Target, a Rieske 2Fe-2S domain-containing protein from Chloroflexota: MTPEKQPSRRARSQRRIPVAPLSDFPPGTRMEVKVGRVLIAVFNVDGEFFALFGRCPHQSAPLSRGRLQGTVICNADTCWETQWAHEGEVLVCPGHGMEYNVRSGKAFGYDLKLRTYEVVVEDGQVIIVM

Starting minibinder, 76 residues: QLRVLSAELRRDENGRLISTVRFAVGDIEVRMELRRDPDDGSLVRGSVQIRPYPDNVREVLLEAHRIAAERYRAAQ

Modelled complex:
């Protein structure tokens, strides 16, 4: 029986969850990872990885099944004209169509933010850091 | 070509205007809710339902938002 090493306080505060080899996770794909009771949706968006809490708060719809697209914006920077923006960054919930920025988890039009998780690539492996 | 089926206006508990407009274009129905972002005041979509989801979703949503935003501004 191998002796168990005591983790440091810093080591125990950070969990590292393997997702997939990088070669199995090409751009434009997504994966769903269950960590205990927590569902996490992981997206490869043009070579950048983003991880979000995987259930929409309204009806628990699985966000890994959502479309990634753009959305319309209208603000001071657009001189209050309707423009298409955030192409490839807007995760649309398949349940009721709530829109989230996949990078930040922030919902469009609501004061609501999904938990996000850090993703790193180490030694050819995609890893969630939580 | 985008036809307004219904338009509803209400105010939330803070008095901020919320607009919901339903549209038809061919056999596609769009329900779009507009509101102000509480942080920066931008006019953003709250919720959207679009059925069936079209290949030209960008053009449909741009036109729907322009119509809905005009109605929103007229109501302020």
């Amino acid at each position: 029986m191998t002796p168990e090493k005591q983790p440091s306080r810093r080591a125990r505060s950070q969990r590292r969850i393997p997702v997939a080899p990088l070669s199995d996770f090409p751009p434009g794909t997504r994966m769903e990872v269950k960590v205990g009771r927590v569902l996490i949706a992981v997206f490869n968006v043009d070579g950048e990885f983003f991880a979000l809490f995987g259930r929409c708060p309204h009806q628990s719809a699985p966000l890994s099944r959502g479309r990634l697209q753009g959305t319309v914006i209208c603000n001071a920077d657009t001189c209050w004209e309707t423009q298409w923006a955030h192409e490839g960054e807007v995760l649309v919930c398949p349940g009721h169509g709530m829109e989230y920025n996949v990078r930040s988890g922030k919902a469009f039009g609501y004061d609501l933010k999904l938990r996000t998780y850090e993703v790193v690539v180490e030694d050819g492996q995609v890893i969630i850091v939580m | 070509q985008l036809r307004v089926l219904s338009a509803e206006l209400r105010r939330d508990e803070n008095g901020r205007l919320i607009s919901t407009v339903r549209f038809a274009v061919g056999d596609i129905e769009v329900r779009m809710e507009l509101r102000r972002d509480p942080d920066d005041g931008s006019l953003v979509r709250g919720s959207v339902q679009i059925r069936p989801y079209p290949d030209n979703v960008r053009e449909v949503l741009l036109e729907a938002h322009r119509i809905a935003a005009e109605r929103y501004r007229a109501a302020q």

The site has two main patches. On one, the target's V72, C74, T82 and W84 offer a largely nonpolar surface to the binder's helix. On the other, the target loop bearing G109 and Y110 meets the binder's third strand. The binder's fourth strand reaches both, pairing with the backbone of target C74 and forming a salt bridge to target E99. All structures and outcomes here are computed predictions, not measurements. Each mutant is compared with its parent, the best design so far.

Introduce R73A and what you get is no real shift in predicted binding. This helix arginine gives up its hydrogen bond to the backbone of target W80, so that bond appears dispensable.

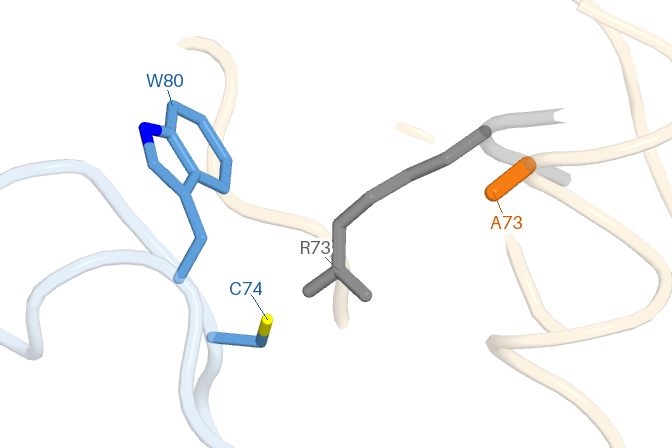
R73A near target C74 and W80, with the old side chain gray, the new one orange and target residues blue. In every panel, a dashed line is a polar contact in that particular model; some don't hold up in repeat predictions, and the text doesn't count them.

Predicted affinity after R45D, S47T and L62D: sharply reduced. No reliable binding mode emerges. In the parent, fourth-strand R45 pairs with target E99, S47 only grazes the target, and helix residue L62 rests on target V72, Q83 and W84. Aspartates could repel the glutamate and suit the nonpolar patch poorly, though the edits cannot be judged separately.

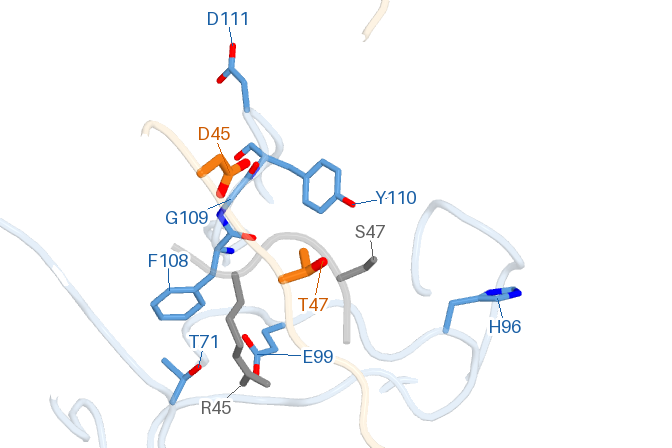
R45D and S47T laid onto the parent's pose, near target T71, H96, E99 and Y110.

Under R3E, the modelled affinity of this binder hardly moves. Neither side chain makes a lasting target contact from this loop, which probably explains why the charge reversal is tolerated.

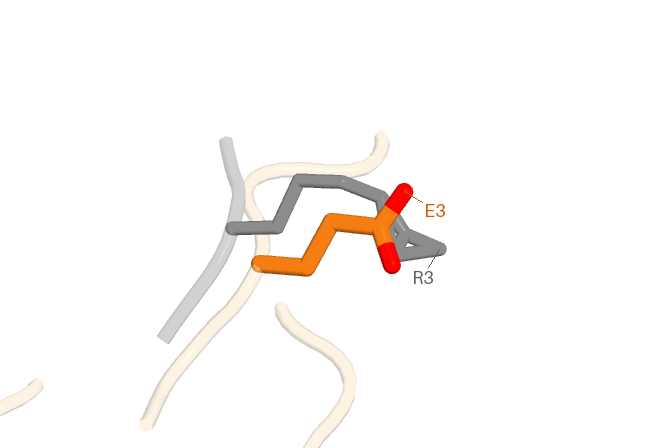
R3E, with no target residue close enough to draw.

Introduce R58E and expected binding stays about level. Glutamate lies against target W84 from the helix, as arginine did, and its closeness to the like charge of target E87 brings no evident penalty in this parent.

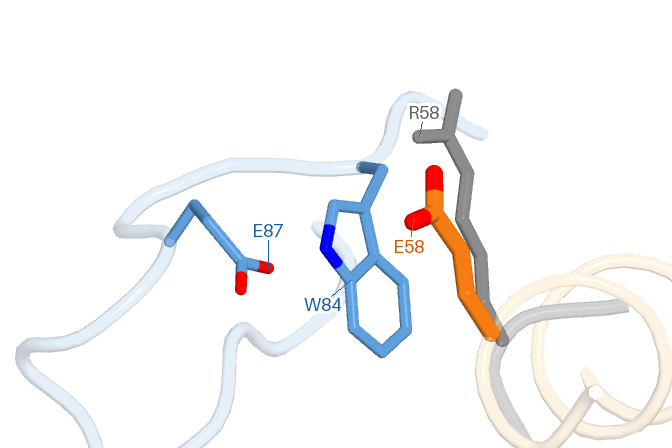
R58E beside target W84 and E87.

Computed affinity after R35E, R45D and R58V: greatly reduced. The binder cannot be placed with confidence. The three arginines had engaged the target's G109 loop, E99 and W84, respectively. Trading them for two acids and a short valine plausibly weakens several anchors at once.

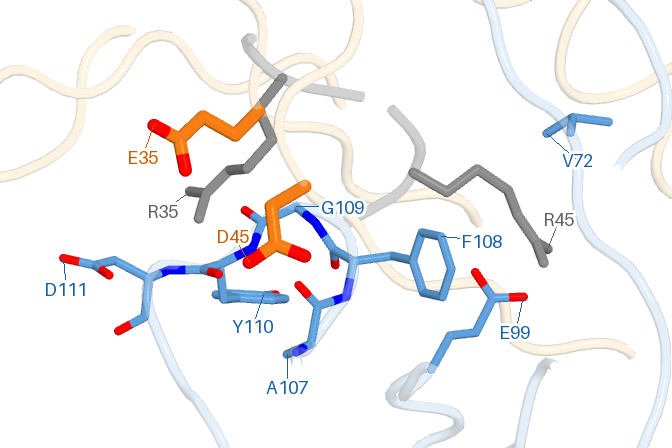
R45D and R35E laid onto the parent's pose, near target V72, E99, G109 and Y110.

Under R66S, predicted affinity holds roughly steady. The helix arginine leaned on target T82, which serine scarcely reaches, suggesting that this packing contributes little.

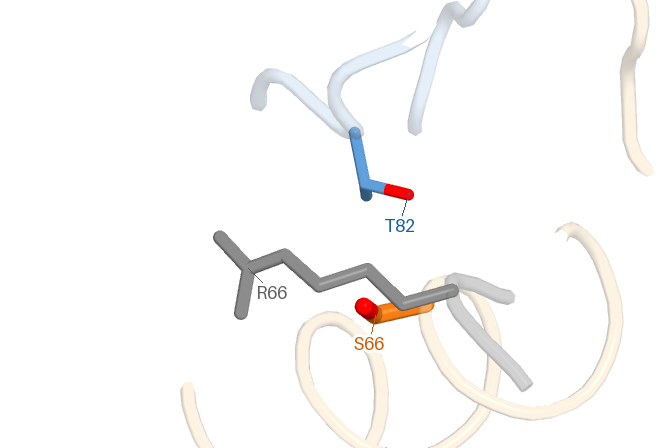
R66S beside target T82.

Introduce Y53F, R58M and H65R and you get a steep decline in predicted binding. No dependable pose remains to inspect. Phenylalanine lacks the hydroxyl with which loop residue Y53 probably bonded to target Q69, methionine alters the contact with target W84, and arginine may fit badly where H65 nestled among target V72, C74 and T82. Any of these could contribute.

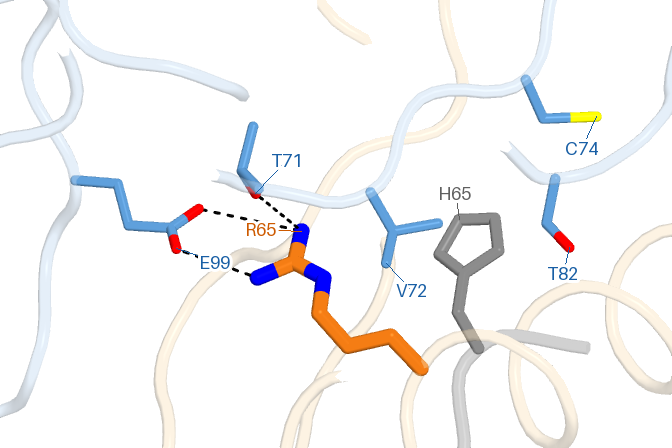
H65R with target V72, C74 and T82.

Modelled affinity after H65F: essentially unchanged. Phenylalanine loses the hydrogen bond to target T82 but still covers V72, C74 and T82. A ring that fills this spot seems sufficient.

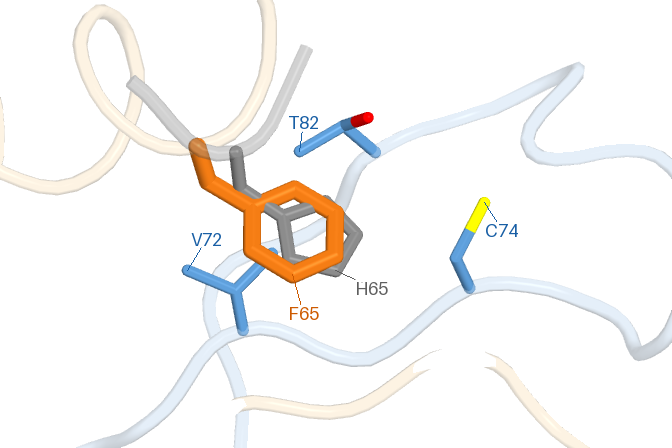
H65F against target V72, C74 and T82.

Under S47A, the predicted affinity of this binder moves upward. Serine only brushed target H96 and Y110, whereas the alanine's backbone hydrogen-bonds to Y110. A methyl group cannot form that bond itself, so the edit may let the fourth strand settle differently. This mutant becomes the parent.

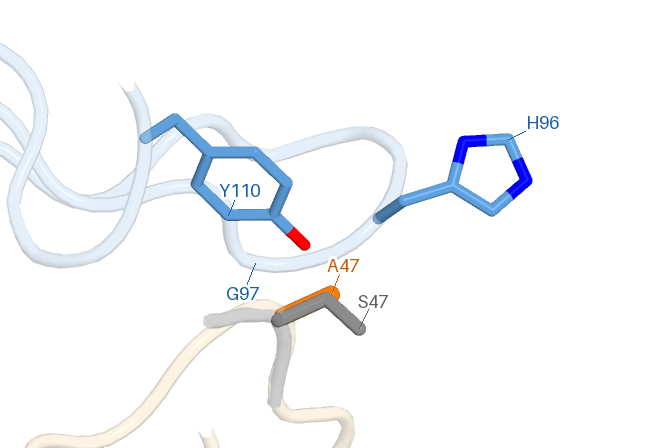
S47A near target H96, G97 and Y110.

Introduce L62T, H65N and R66H on the helix and the result is a decline in computed binding. T62 and H66 barely reach the surface their predecessors covered. N65 keeps the hydrogen bond to target T82 but leaves target C74, and binder A47 loses its bond to target Y110. Thinner helix packing is a likely cause.

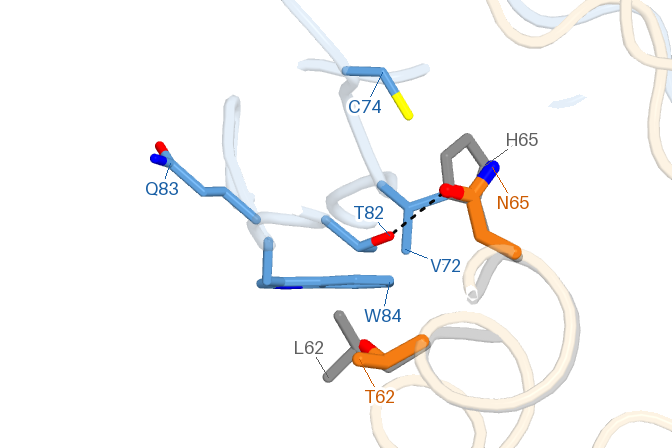
H65N and L62T facing target V72, C74, T82, Q83 and W84.

Predicted affinity after V25E, R45P and L62E: greatly improved. Proline gives up the hydrogen bond to target T71 and the salt bridge to E99, yet still sits against V72 and E99. Binder E62 retains only target W84, and loop position 25 has no lasting contact before or after. Elsewhere, binder D37 and P38 engage target G109, while A47 loses its bond to target Y110. Proline may reshape the strand by restricting its backbone, but no edit can be credited alone. All three are carried forward in the new parent.

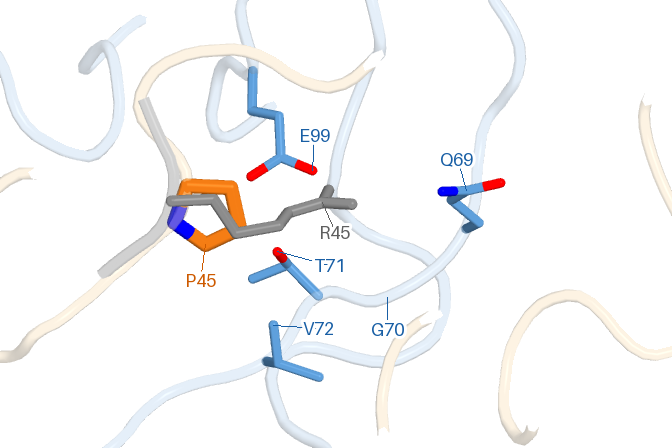
R45P beside target T71, V72 and E99.

Under R58E, made on this new parent, modelled affinity moves far downward. The binder adopts a different pose, with position 58 against target L22 instead of W84. The same edit was neutral earlier. Perhaps E62, one helical turn away, now makes a further acid near target E87 too costly. Tolerance in one parent need not transfer to another.

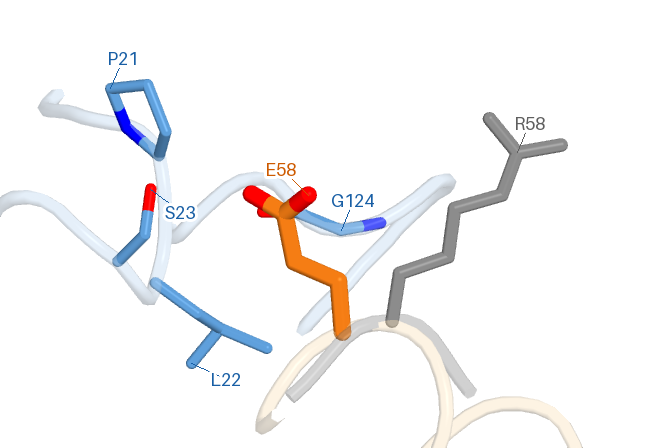
R58E with the parent laid onto the mutant's pose, near target P21, L22, S23 and G124.

Introduce R35E, D37L and V44L and what you get is a large drop in expected binding. The two third-strand positions lose their hydrogen bonds to the backbone of target G109, and binder P38 comes off that loop. L44 only skims target V72 and I73, where valine fitted against I73 and F108. The hold on this patch appears to unravel.

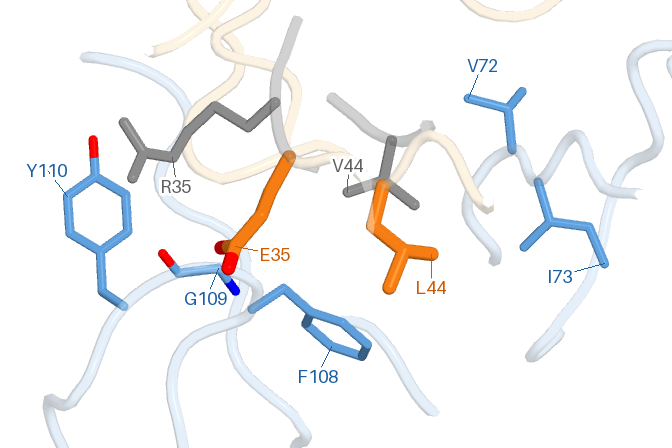
V44L and R35E near target I73, F108, G109 and Y110.

Computed affinity after L61V: about the same. The smaller valine still reaches target W84 from the helix, so either nonpolar side chain seems adequate.

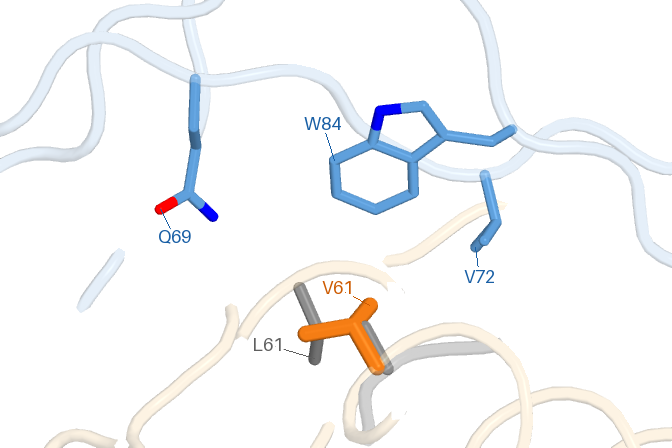
L61V with target Q69, V72 and W84.

Under R35Y, predicted affinity moves downward. Tyrosine still lies on target G109 and Y110, but hydrogen-bonds to Y110 instead of the G109 backbone, and binder D37 and P38 lose hold of G109 too. This single edit suggests that arginine, a long, flexible hydrogen-bond donor, helps seat its neighbors on the loop.

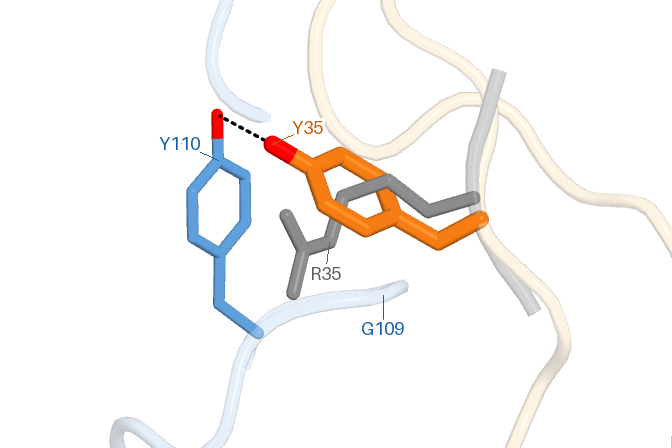
R35Y against target G109 and Y110.

Introduce A47Y, Y53E and R58Y and modelled binding falls steeply. Without a trustworthy pose, only the old contacts offer clues. Tyrosine might crowd the spot where A47 touched target M98, glutamate removes the ring that rested on target R67, and position 58 presents a different shape to target W84.

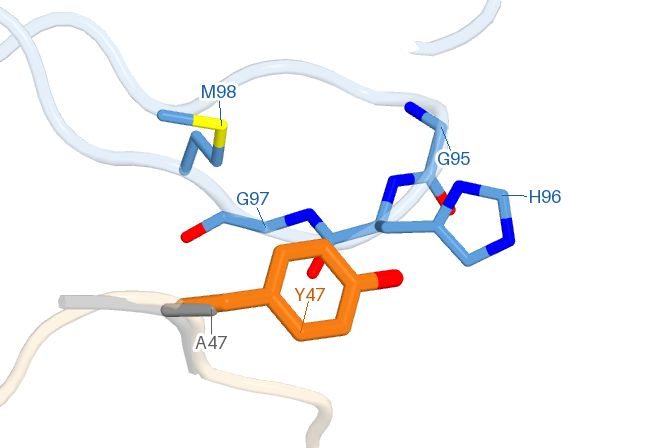
A47Y laid onto the parent's pose, near target G95, H96, G97 and M98.

Expected affinity after L43F: little changed. This fourth-strand residue keeps its backbone pairing with target C74, which needs no particular side chain. The ring adds packing on C74 without evident benefit.

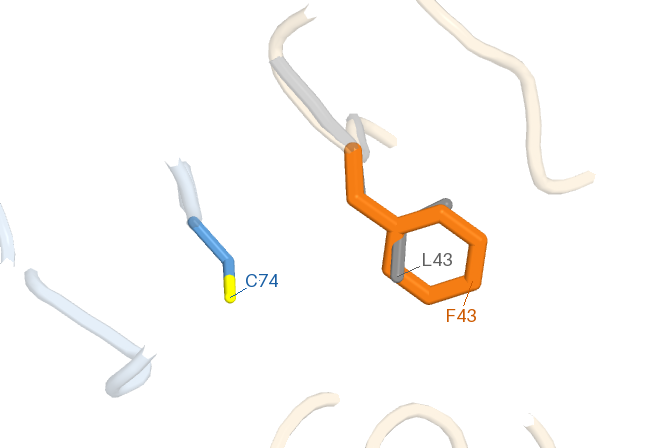
L43F beside target C74.

Under P45A, E62L and E70R, computed affinity moves downward. Alanine scarcely reaches target V72 and E99, where proline sat, and binder V44 leaves target I73 and F108. Leucine regains broad contact with target V72, T82, Q83 and W84, while helix position 70 stays off the interface. The result hints that proline matters, though it does not isolate it.

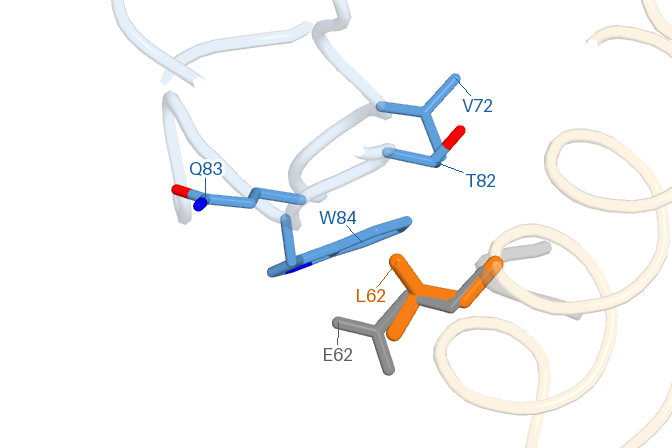
E62L facing target V72, T82, Q83 and W84.

Introduce D37M, A47Q and V48Y and you get no clear shift in predicted binding. On the fourth strand, Q47 adds hydrogen bonds to the target's H58 and Y110, and Y48 to the target's Q69 and E99. However, M37 loses the bond to target G109, and binder P38 leaves that loop. The gains and losses may cancel.

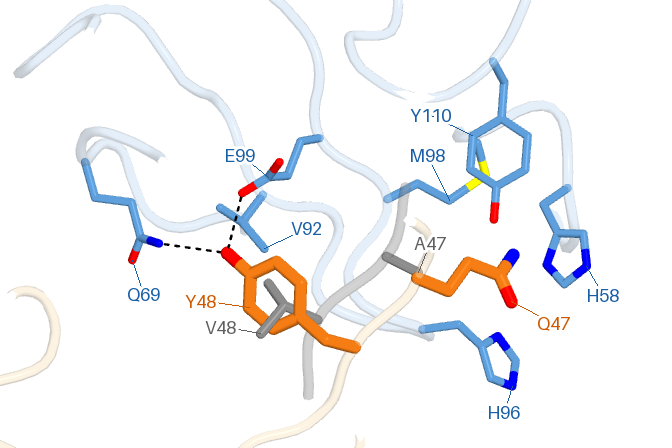
V48Y and A47Q among target H58, Q69, H96, M98, E99 and Y110.

The best design carries V25E, R45P, S47A and L62E. Its interface is modelled with confidence, and it is predicted to bind far better than the start.

Final sequence: QLRVLSAELRRDENGRLISTVRFAEGDIEVRMELRRDPDDGSLVPGAVQIRPYPDNVREVLEEAHRIAAERYRAAQ

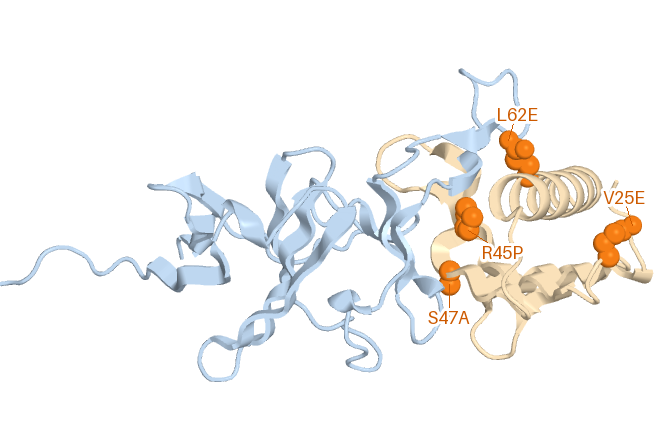
The final complex, with the target pale blue, the binder pale orange and side chains that differ from the start as orange spheres.

Against this target, the predictions favor a binder that holds both patches. At the target's G109 loop, they prefer arginine over tyrosine at binder position 35, accompanied by D37 and P38. Along the fourth strand, they favor backbone pairing from positions 43 and 48 and compact side chains at V44, P45 and A47. Only the alanine's benefit is shown by a single edit, while proline's comes together with E25 and E62. On the helix, the favored design has a ring at 65, where histidine or phenylalanine serves, leucine or valine at 61, and R58 against target W84. Binder Y53 is worth keeping on target R67 and Q69, although it is never tested alone.

The predictions disfavor an acid at binder position 58 once E25, P45 and E62 are present. On the weaker evidence of combined edits, they also disfavor acids at 35 or 45 and trimming several helix contacts at once. Extra contacts alone do not ensure better predicted binding, particularly when the hold on the target's G109 loop is given up in exchange.